The target is a PqqD family protein from Schekmanbacteria bacterium: MKTKLLERVPVPSEKILSRIENAKAVIFDDSVGEPYLLNETGTLIWQLCDGNLKIKEIIEILCQQFEDDPSRIEKEVLDFIDKLKEKKIISLE

The starting binder is a nanobody, numbered sequentially like the target: DVQLVESGGGLVQPGGSLRLSCAASESFFKNYAMAWYRQGPGEQRELVAVIAALGLTYYADSVKGRFTISRDNAKNMVYLLMSNLRPEDTAVYYCNRNKRGPWGQGTQVTVSS

Predicted structure:
């Protein structure tokens, strides 16, 4: 289960646009009607959800760049990706 | 709508170095991650390195510690500094936002004695 999920690639839905201002992303989706605002943690994860990287690679980057507990980083990444998928901002490939 | 022009490839001996450049024309370049991919003879295109908009980096295991990706958002440029090159690094190198394309022509790197 988890191993198969970690091999998946988060890909932005076709009409999603984003902009980063002051280290915080704003996500635009015409189908939702309102912009979705991300905090700094969400922005770090979001900027890696671009179709280049598997989830395991995103986790690896964040574990290498930050001195936080790897298990905590993994949980935060998976929870946030699930939230983006629920909002149809991304799909998993 | 995105033009990507790779340059800086060439023939180099094992242990040598090269710096690849990627010029991007996209108006919102600074908001997106950029990546280098490579494709060797008879091989599938593979991810080499990624640099996020805010500077986080990823490297494939095969190049970790030898290659450095960087970006200049003011100039819409991405770079790949390749050091301690090996024959297995021989490939056409491509830069892209993601693996979906469109792809440029790439730049050939050949590592041979």
């Amino acid at each position: 289960m988890k191993t198969k999920l970690l091999e998946r690639v988060p890909v932005p839905s076709e009409k999603i646009l984003s902009r980063i201002e002051n280290a915080k992303a704003v996500i635009f989706d015409d189908s939702v009607g309102e912009p979705y605002l991300l905090n700094e943690t969400g922005t770090l994860i979001w900027q890696l959800c671009d179709g280049n990287l598997k989830i395991k690679e995103i986790i690896e980057i964040l574990c290498q760049q930050f001195e936080d507990d790897p298990s905590r980083i993994e949980k935060e990444v998976l929870d946030f990706i699930d939230k983006l998928k629920e909002k149809k901002i991304i799909s998993l490939e | 709508d995105v033009q990507l022009v790779e340059s800086g490839g060439g023939l180099v001996q094992p242990g040598g170095s090269l710096r690849l450049s990627c010029a991007a024309s996209e108006s919102f370049f600074k908001n997106y991650a950029m990546a280098w991919y490579r494709q060797g003879p008879g091989e599938q295109r593979e991810l080499v390195a990624v640099i996020a908009a805010l500077g986080l980096t990823y490297y494939a295991d095969s190049v970790k510690g030898r290659f450095t990706i960087s970006r200049d958002n003011a100039k819409n440029m991405v770079y790949l500094l390749m050091s301690n090159l090996r024959p297995e690094d021989t490939a056409v190198y491509y830069c892209n936002r993601n693996k979906r394309g469109p792809w440029g022509q790439g730049t050939q790197v050949t590592v041979s004695s």

Structures here are computed, and the binding outcomes come from those models, not from measurement.

## Step 1: N98→L

The binder's N98, in CDR3, rests against target loop residue G51. What would you expect N98→L to do to binding?

Prediction: Probably weaken it greatly. The variant cannot be placed reliably, so the cause is uncertain, though leucine may suit this polar loop poorly. The starting design remains the incumbent, the best so far.

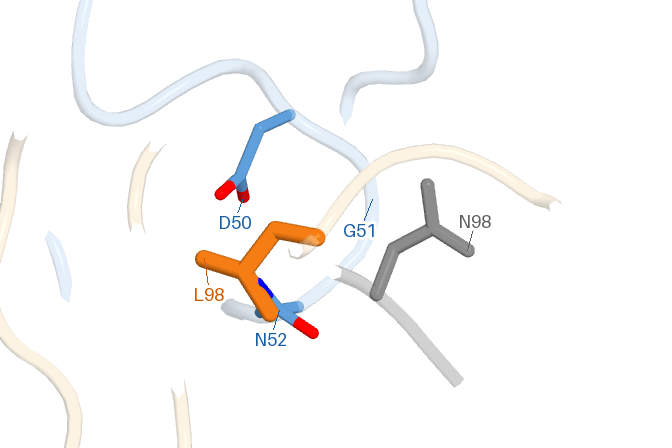
N98→L overlaid on the incumbent's pose near D50, G51 and N52, with the old side chain gray, the new orange and target residues blue. Here and below, any dashes link polar atoms that lie close in one sampled model; the discussion ignores those that don't recur across predictions.

## Step 2: A33→S

In CDR1, A33 touches the target's D50. Does A33→S gain or lose predicted affinity?

Prediction: It gains affinity and becomes the incumbent. Serine keeps the contact and hydrogen-bonds to the target's D50 and Q47 backbone. Its hydroxyl apparently reaches these partners with little added bulk.

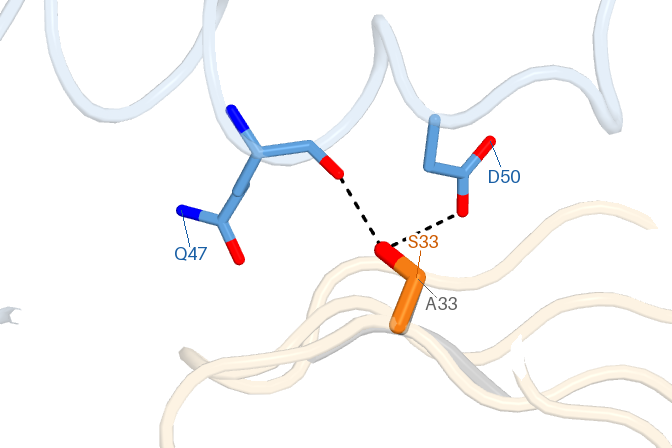
A33→S with target Q47 and D50.

## Step 3: G55→D

G55 in CDR2 only grazes the target's Q47. G55→D: keep or toss?

Prediction: Either; binding is about the same, and the incumbent stays. Aspartate also just brushes Q47, suggesting that this position lies at the interface's edge.

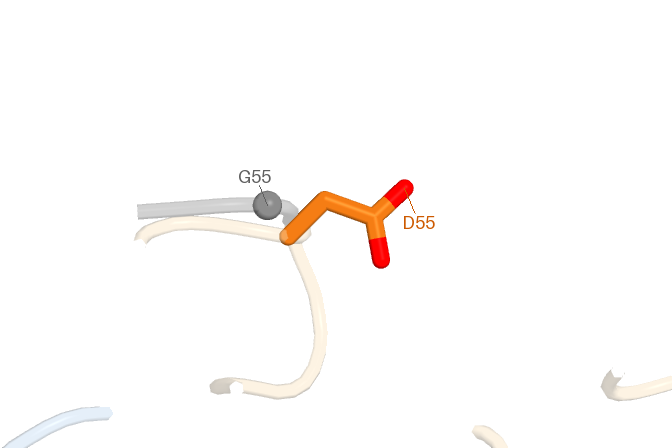
G55→D, with no target residue close enough to draw.

## Step 4: S33→A and A52→T

S33 bonds to the target's D50 and Q47 backbone, while A52 in CDR2 lies against Q47. Is S33→A with A52→T expected to enhance binding?

Prediction: No, it reduces binding greatly. The serine's hydrogen bonds vanish, threonine reaches target L48 as well as Q47, and binder L56 loses target I61. Undoing step 2 probably contributes, but threonine may too.

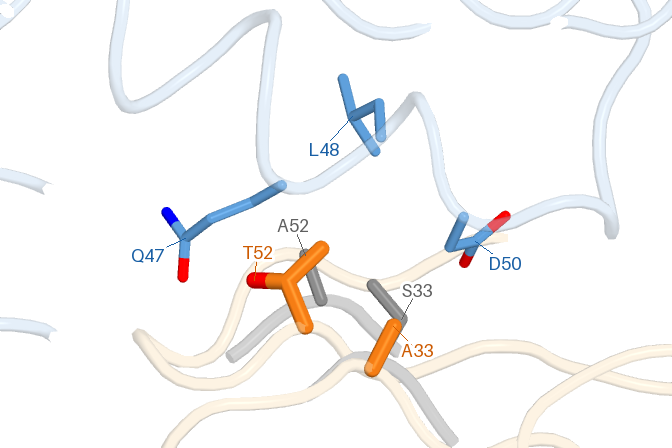
S33→A and A52→T with target Q47, L48 and D50.

## Step 5: Y58→D

Y58 in CDR2 covers target L53, E57 and I61 and hydrogen-bonds to E57. How should Y58→D affect binding?

Prediction: Probably weaken it greatly. Aspartate retains only I61, which binder L56 now loses. Removing the ring and placing a negative charge near E57 are both plausible costs.

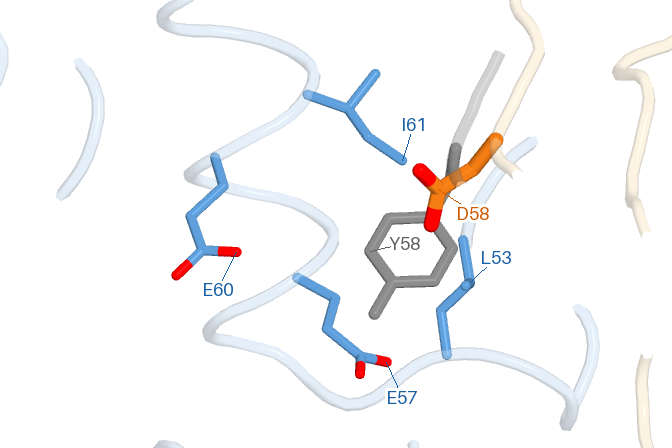
Y58→D with target L53, E57, E60 and I61.

## Step 6: S33→L

S33 hydrogen-bonds to the target where the Q47 helix gives way to the D50 loop. Does S33→L gain or lose predicted affinity?

Prediction: It loses a great deal. Leucine touches target L48, D50 and N52 but forms no hydrogen bonds, and binder N31 leaves target R19. Extra hydrophobic contact seems a poor substitute for the hydroxyl.

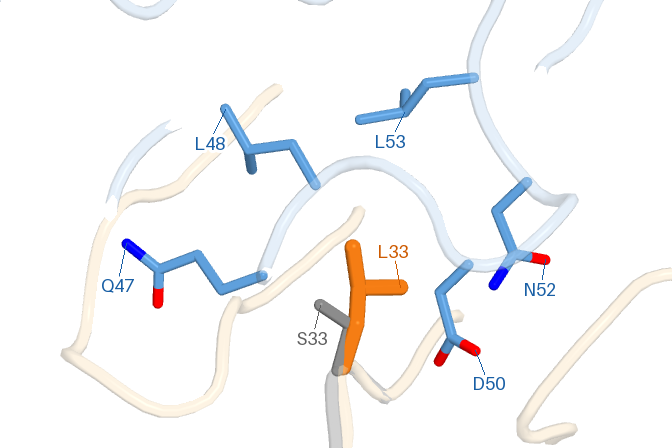
S33→L with target Q47, L48, D50, N52 and L53.

## Step 7: L54→F and L56→N

In CDR2, L54 touches target I20, A23 and Q47, bonding to Q47 through its backbone; L56 lies on target I61 and Q65. L54→F with L56→N: keep or toss?

Prediction: Toss; binding worsens sharply. Phenylalanine sits instead against L44, L48 and I61, while asparagine bonds to Q65. Binder N31 loses target R19 and I20. The interface appears to shift, though neither edit can be singled out.

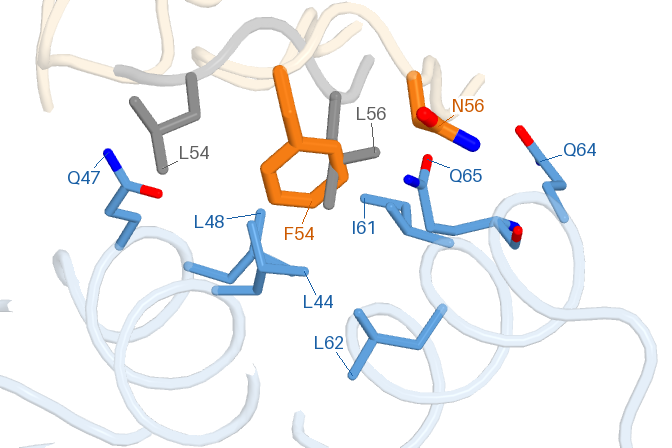
L54→F and L56→N with target L44, Q47, L48, I61 and Q65.

## Step 8: A52→R

The binder's small A52 sits against target Q47. Is A52→R expected to enhance binding?

Prediction: No, it reduces binding greatly, and no dependable pose emerges. There is probably too little room against the helix for arginine.

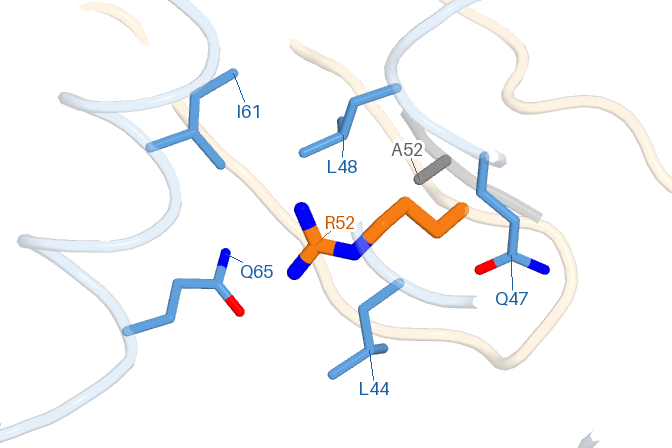
A52→R with target L44, Q47, L48, I61 and Q65.

## Step 9: L54→Y and Y58→M

L54 contacts target I20, A23 and Q47; Y58 contacts target L53, E57 and I61. What would you expect from L54→Y with Y58→M?

Prediction: Probably far weaker binding. The model settles on no trustworthy arrangement, so contacts cannot explain the result. A ring may crowd position 54, and methionine lacks tyrosine's hydroxyl for E57.

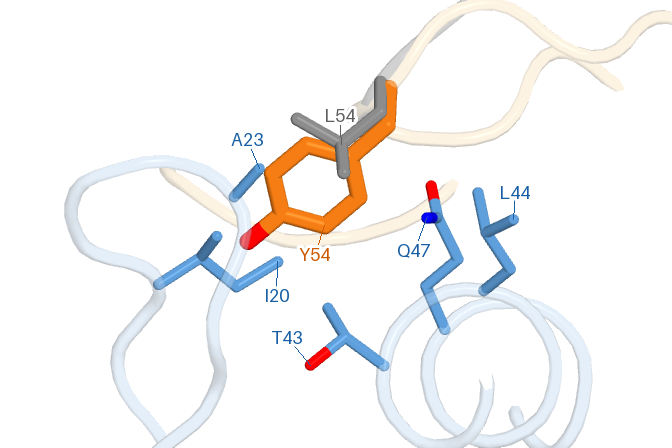
L54→Y overlaid on the incumbent's pose near target I20, A23, T43, L44 and Q47.

## Step 10: Y58→N

Y58 spans target L53 and I61 and bonds to E57. Does Y58→N gain or lose predicted affinity?

Prediction: It loses affinity. Asparagine keeps only I61, although binder N31 and Y32 pick up target S18. The loss is milder than with aspartate, perhaps because a neutral amide avoids repelling E57.

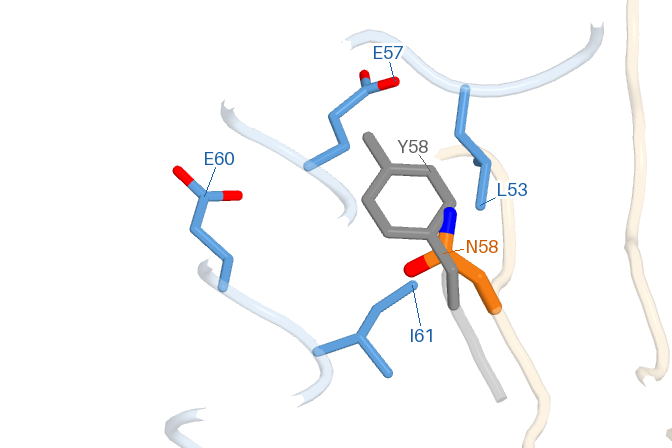
Y58→N with target L53, E57, E60 and I61.

## Step 11: L54→N

L54 bridges the target's I20 and A23 and its helical Q47. L54→N: keep or toss?

Prediction: Toss; binding worsens sharply. Asparagine bonds to Q47 but abandons I20 and A23. Binder N31 loses target R19 and I20, and A52 loses Q47. Leucine's nonpolar shape may help seat both binder loops.

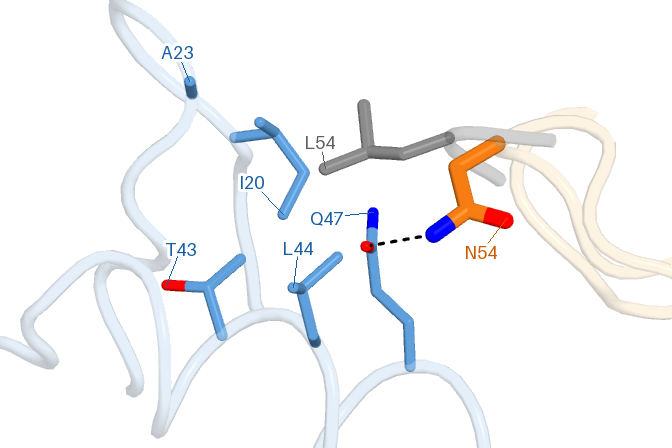
L54→N with target I20, A23, T43, L44 and Q47.

## Step 12: N31→D

N31 in CDR1 leans on target R19 and hydrogen-bonds to the backbone of I20, along a strand. Is N31→D expected to enhance binding?

Prediction: Yes, it enhances binding and becomes the incumbent. Aspartate preserves those contacts, and binder K30 gains a bond to the I20 backbone. Negative charge plausibly suits the nearby R19, although no salt bridge appears here.

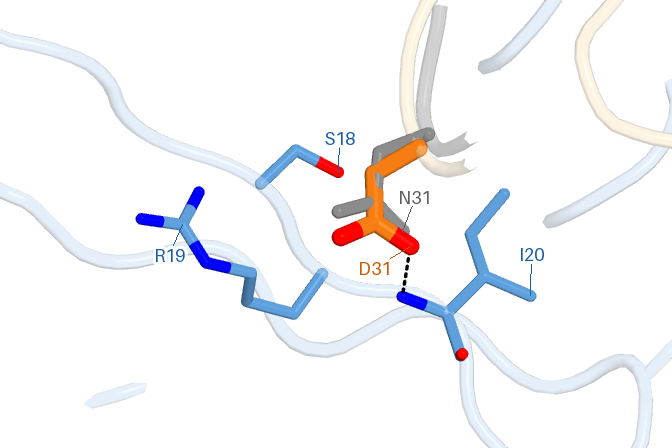
N31→D with target S18, R19 and I20.

## Step 13: D31→I and Y32→L

D31 holds target R19 and I20, and its neighbor Y32 hydrogen-bonds to R19. How should D31→I with Y32→L affect binding?

Prediction: Probably weaken it greatly. Isoleucine makes no lasting contact, and leucine lies against target W46 and Q47. Binder F29 replaces F28 on R19, and K30 loses its bond to I20. Together the edits seem to strip away the polar groups that align CDR1 with the strand.

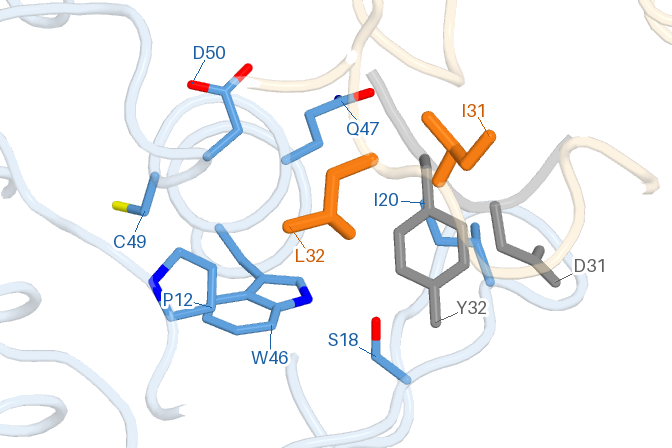
D31→I and Y32→L with target S18, I20, W46 and Q47.

## Step 14: A52→T

A52 rests on target Q47. Does A52→T alone gain or lose predicted affinity?

Prediction: It loses affinity. Threonine bonds to Q47 and touches target L48, but binder K30 loses its bond to target I20. As with arginine, added bulk may disturb the fit, here enough to outweigh a new hydrogen bond.

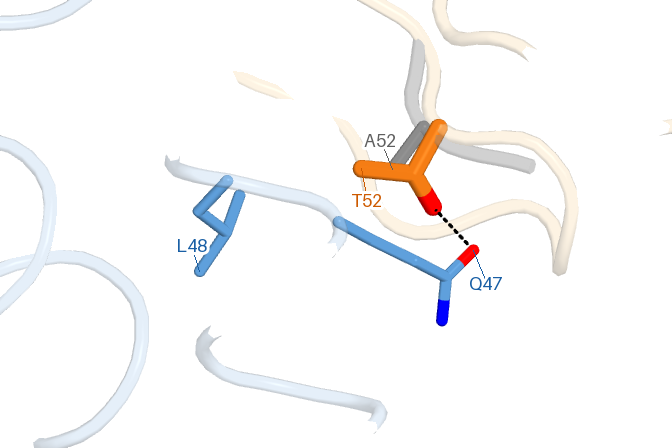
A52→T with target Q47 and L48.

## Step 15: S33→R and R100→W

S33 bonds to target Q47 and D50. In CDR3, R100 touches target V11, bonds to the P12 backbone and forms a salt bridge with E93. S33→R with R100→W: keep or toss?

Prediction: Toss; binding worsens sharply. R33 bonds to the Q47 and C49 backbones but no longer to D50. W100 keeps V11 and P12, adds target E14 and loses E93. Binder D31 and K99 gain salt bridges to R19 and E93 respectively, yet binder K30, V50 and A52 lose contacts. Either edit could be responsible.

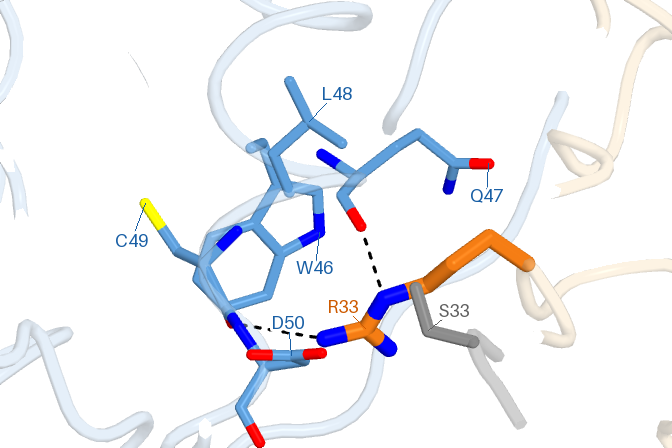
S33→R with target W46, Q47, L48, C49 and D50.

## Step 16: L56→Q and Y58→N

L56 lies on target I61 and Q65, while Y58 covers target L53, E57 and I61. Is L56→Q with Y58→N expected to enhance binding?

Prediction: Yes, it enhances binding, and both edits enter the incumbent. Glutamine keeps I61 and hydrogen-bonds to target Q47 and Q65; asparagine touches L53 and I61. Binder R100 gains target E14, while A52 loses Q47 and L54 loses I20 and A23.

Since Y58→N alone hurt an earlier incumbent, glutamine's link between the target helices is a plausible source of the gain. It is never tested alone, however, and the edits may depend on each other.

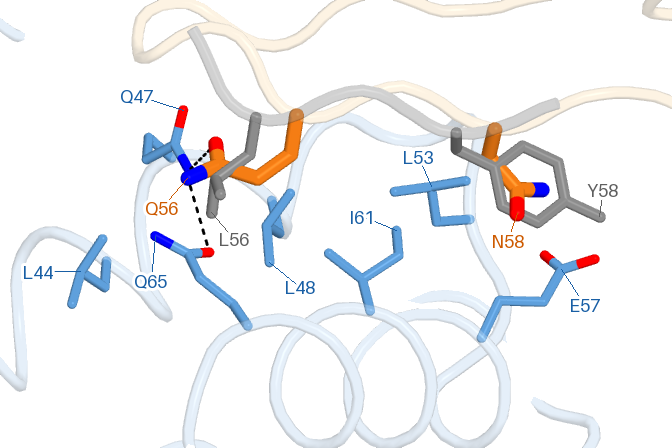
L56→Q and Y58→N with target Q47, L53, E57, I61 and Q65.

## Step 17: S33→R

S33 still bonds to the target's D50 and Q47 backbone. What would you expect S33→R to do by itself?

Prediction: Probably weaken binding greatly. No credible pose is found. Arginine's charge complements D50, but its length likely overwhelms the space, so it may also have hurt in step 15.

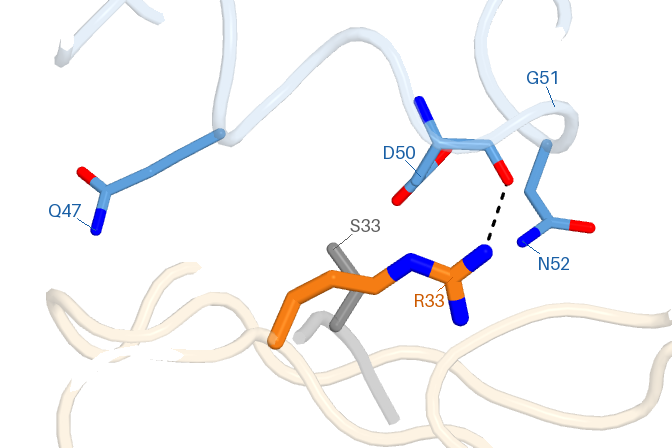
S33→R with target Q47, D50, G51 and N52.

## Step 18: F28→T and S33→N

F28 in CDR1 lies against target R19, and S33 bonds to target Q47 and D50. Does F28→T with S33→N gain or lose predicted affinity?

Prediction: It loses a great deal, and its placement is uncertain. Threonine removes the ring beside R19, and asparagine may be too large at 33; their effects cannot be separated.

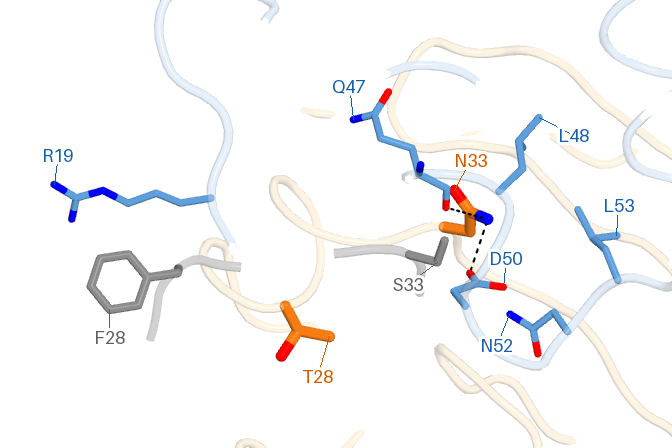
F28→T and S33→N with target R19, Q47, D50 and N52.

## Step 19: T57→Q

The binder's T57, in CDR2, only skims target I61. T57→Q: keep or toss?

Prediction: Either; binding is essentially unaffected, and the incumbent stays. Glutamine remains just as marginal to I61, so it probably contributes little.

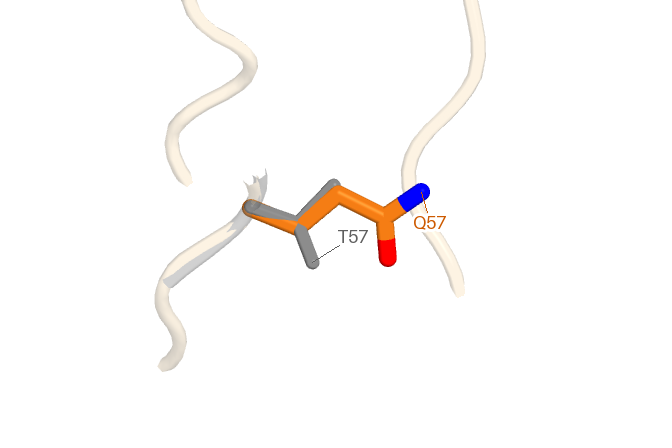
T57→Q, with no target residue close enough to draw.

## What the target wants

The best design is the incumbent from step 16, carrying N31→D, A33→S, L56→Q and Y58→N. It is predicted to bind far better than the start, with a confidently modelled interface.

Its sequence is: DVQLVESGGGLVQPGGSLRLSCAASESFFKDYSMAWYRQGPGEQRELVAVIAALGQTNYADSVKGRFTISRDNAKNMVYLLMSNLRPEDTAVYYCNRNKRGPWGQGTQVTVSS

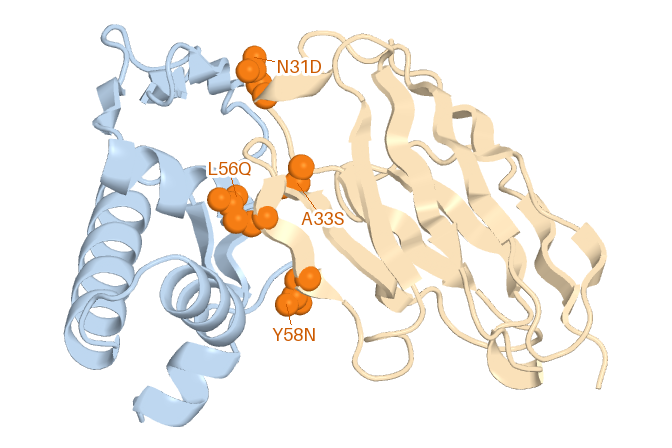
The final complex, with the target pale blue, the binder pale orange and side chains changed from the start as orange spheres.

The predictions favor a small hydroxyl at binder position 33, bonding to the target's D50 and Q47 backbone, and aspartate at 31 beside the target's R19–I20 strand. Binder F28, K30 and Y32 also contact that strand, with K30 forming a salt bridge to target E21.

In CDR2, they favor alanine at 52 and leucine at 54, with the backbone at 53 and 54 bonding to target Q47. Glutamine at 56 paired with asparagine at 58 suits the surface around target Q47, L53, I61 and Q65; with leucine at 56, tyrosine does better at 58. Binder Y37 and R97 bond to target N52, and R100 to the P12 backbone, though their contributions are not isolated. Positions 55 and 57 tolerate the edits tried.

The models disfavor bulk at binder positions 33 and 52, asparagine at 54, aspartate at 58, leucine at 98, and making 31 and 32 aliphatic together. A new local contact is no guarantee of better predicted binding when contacts elsewhere give way.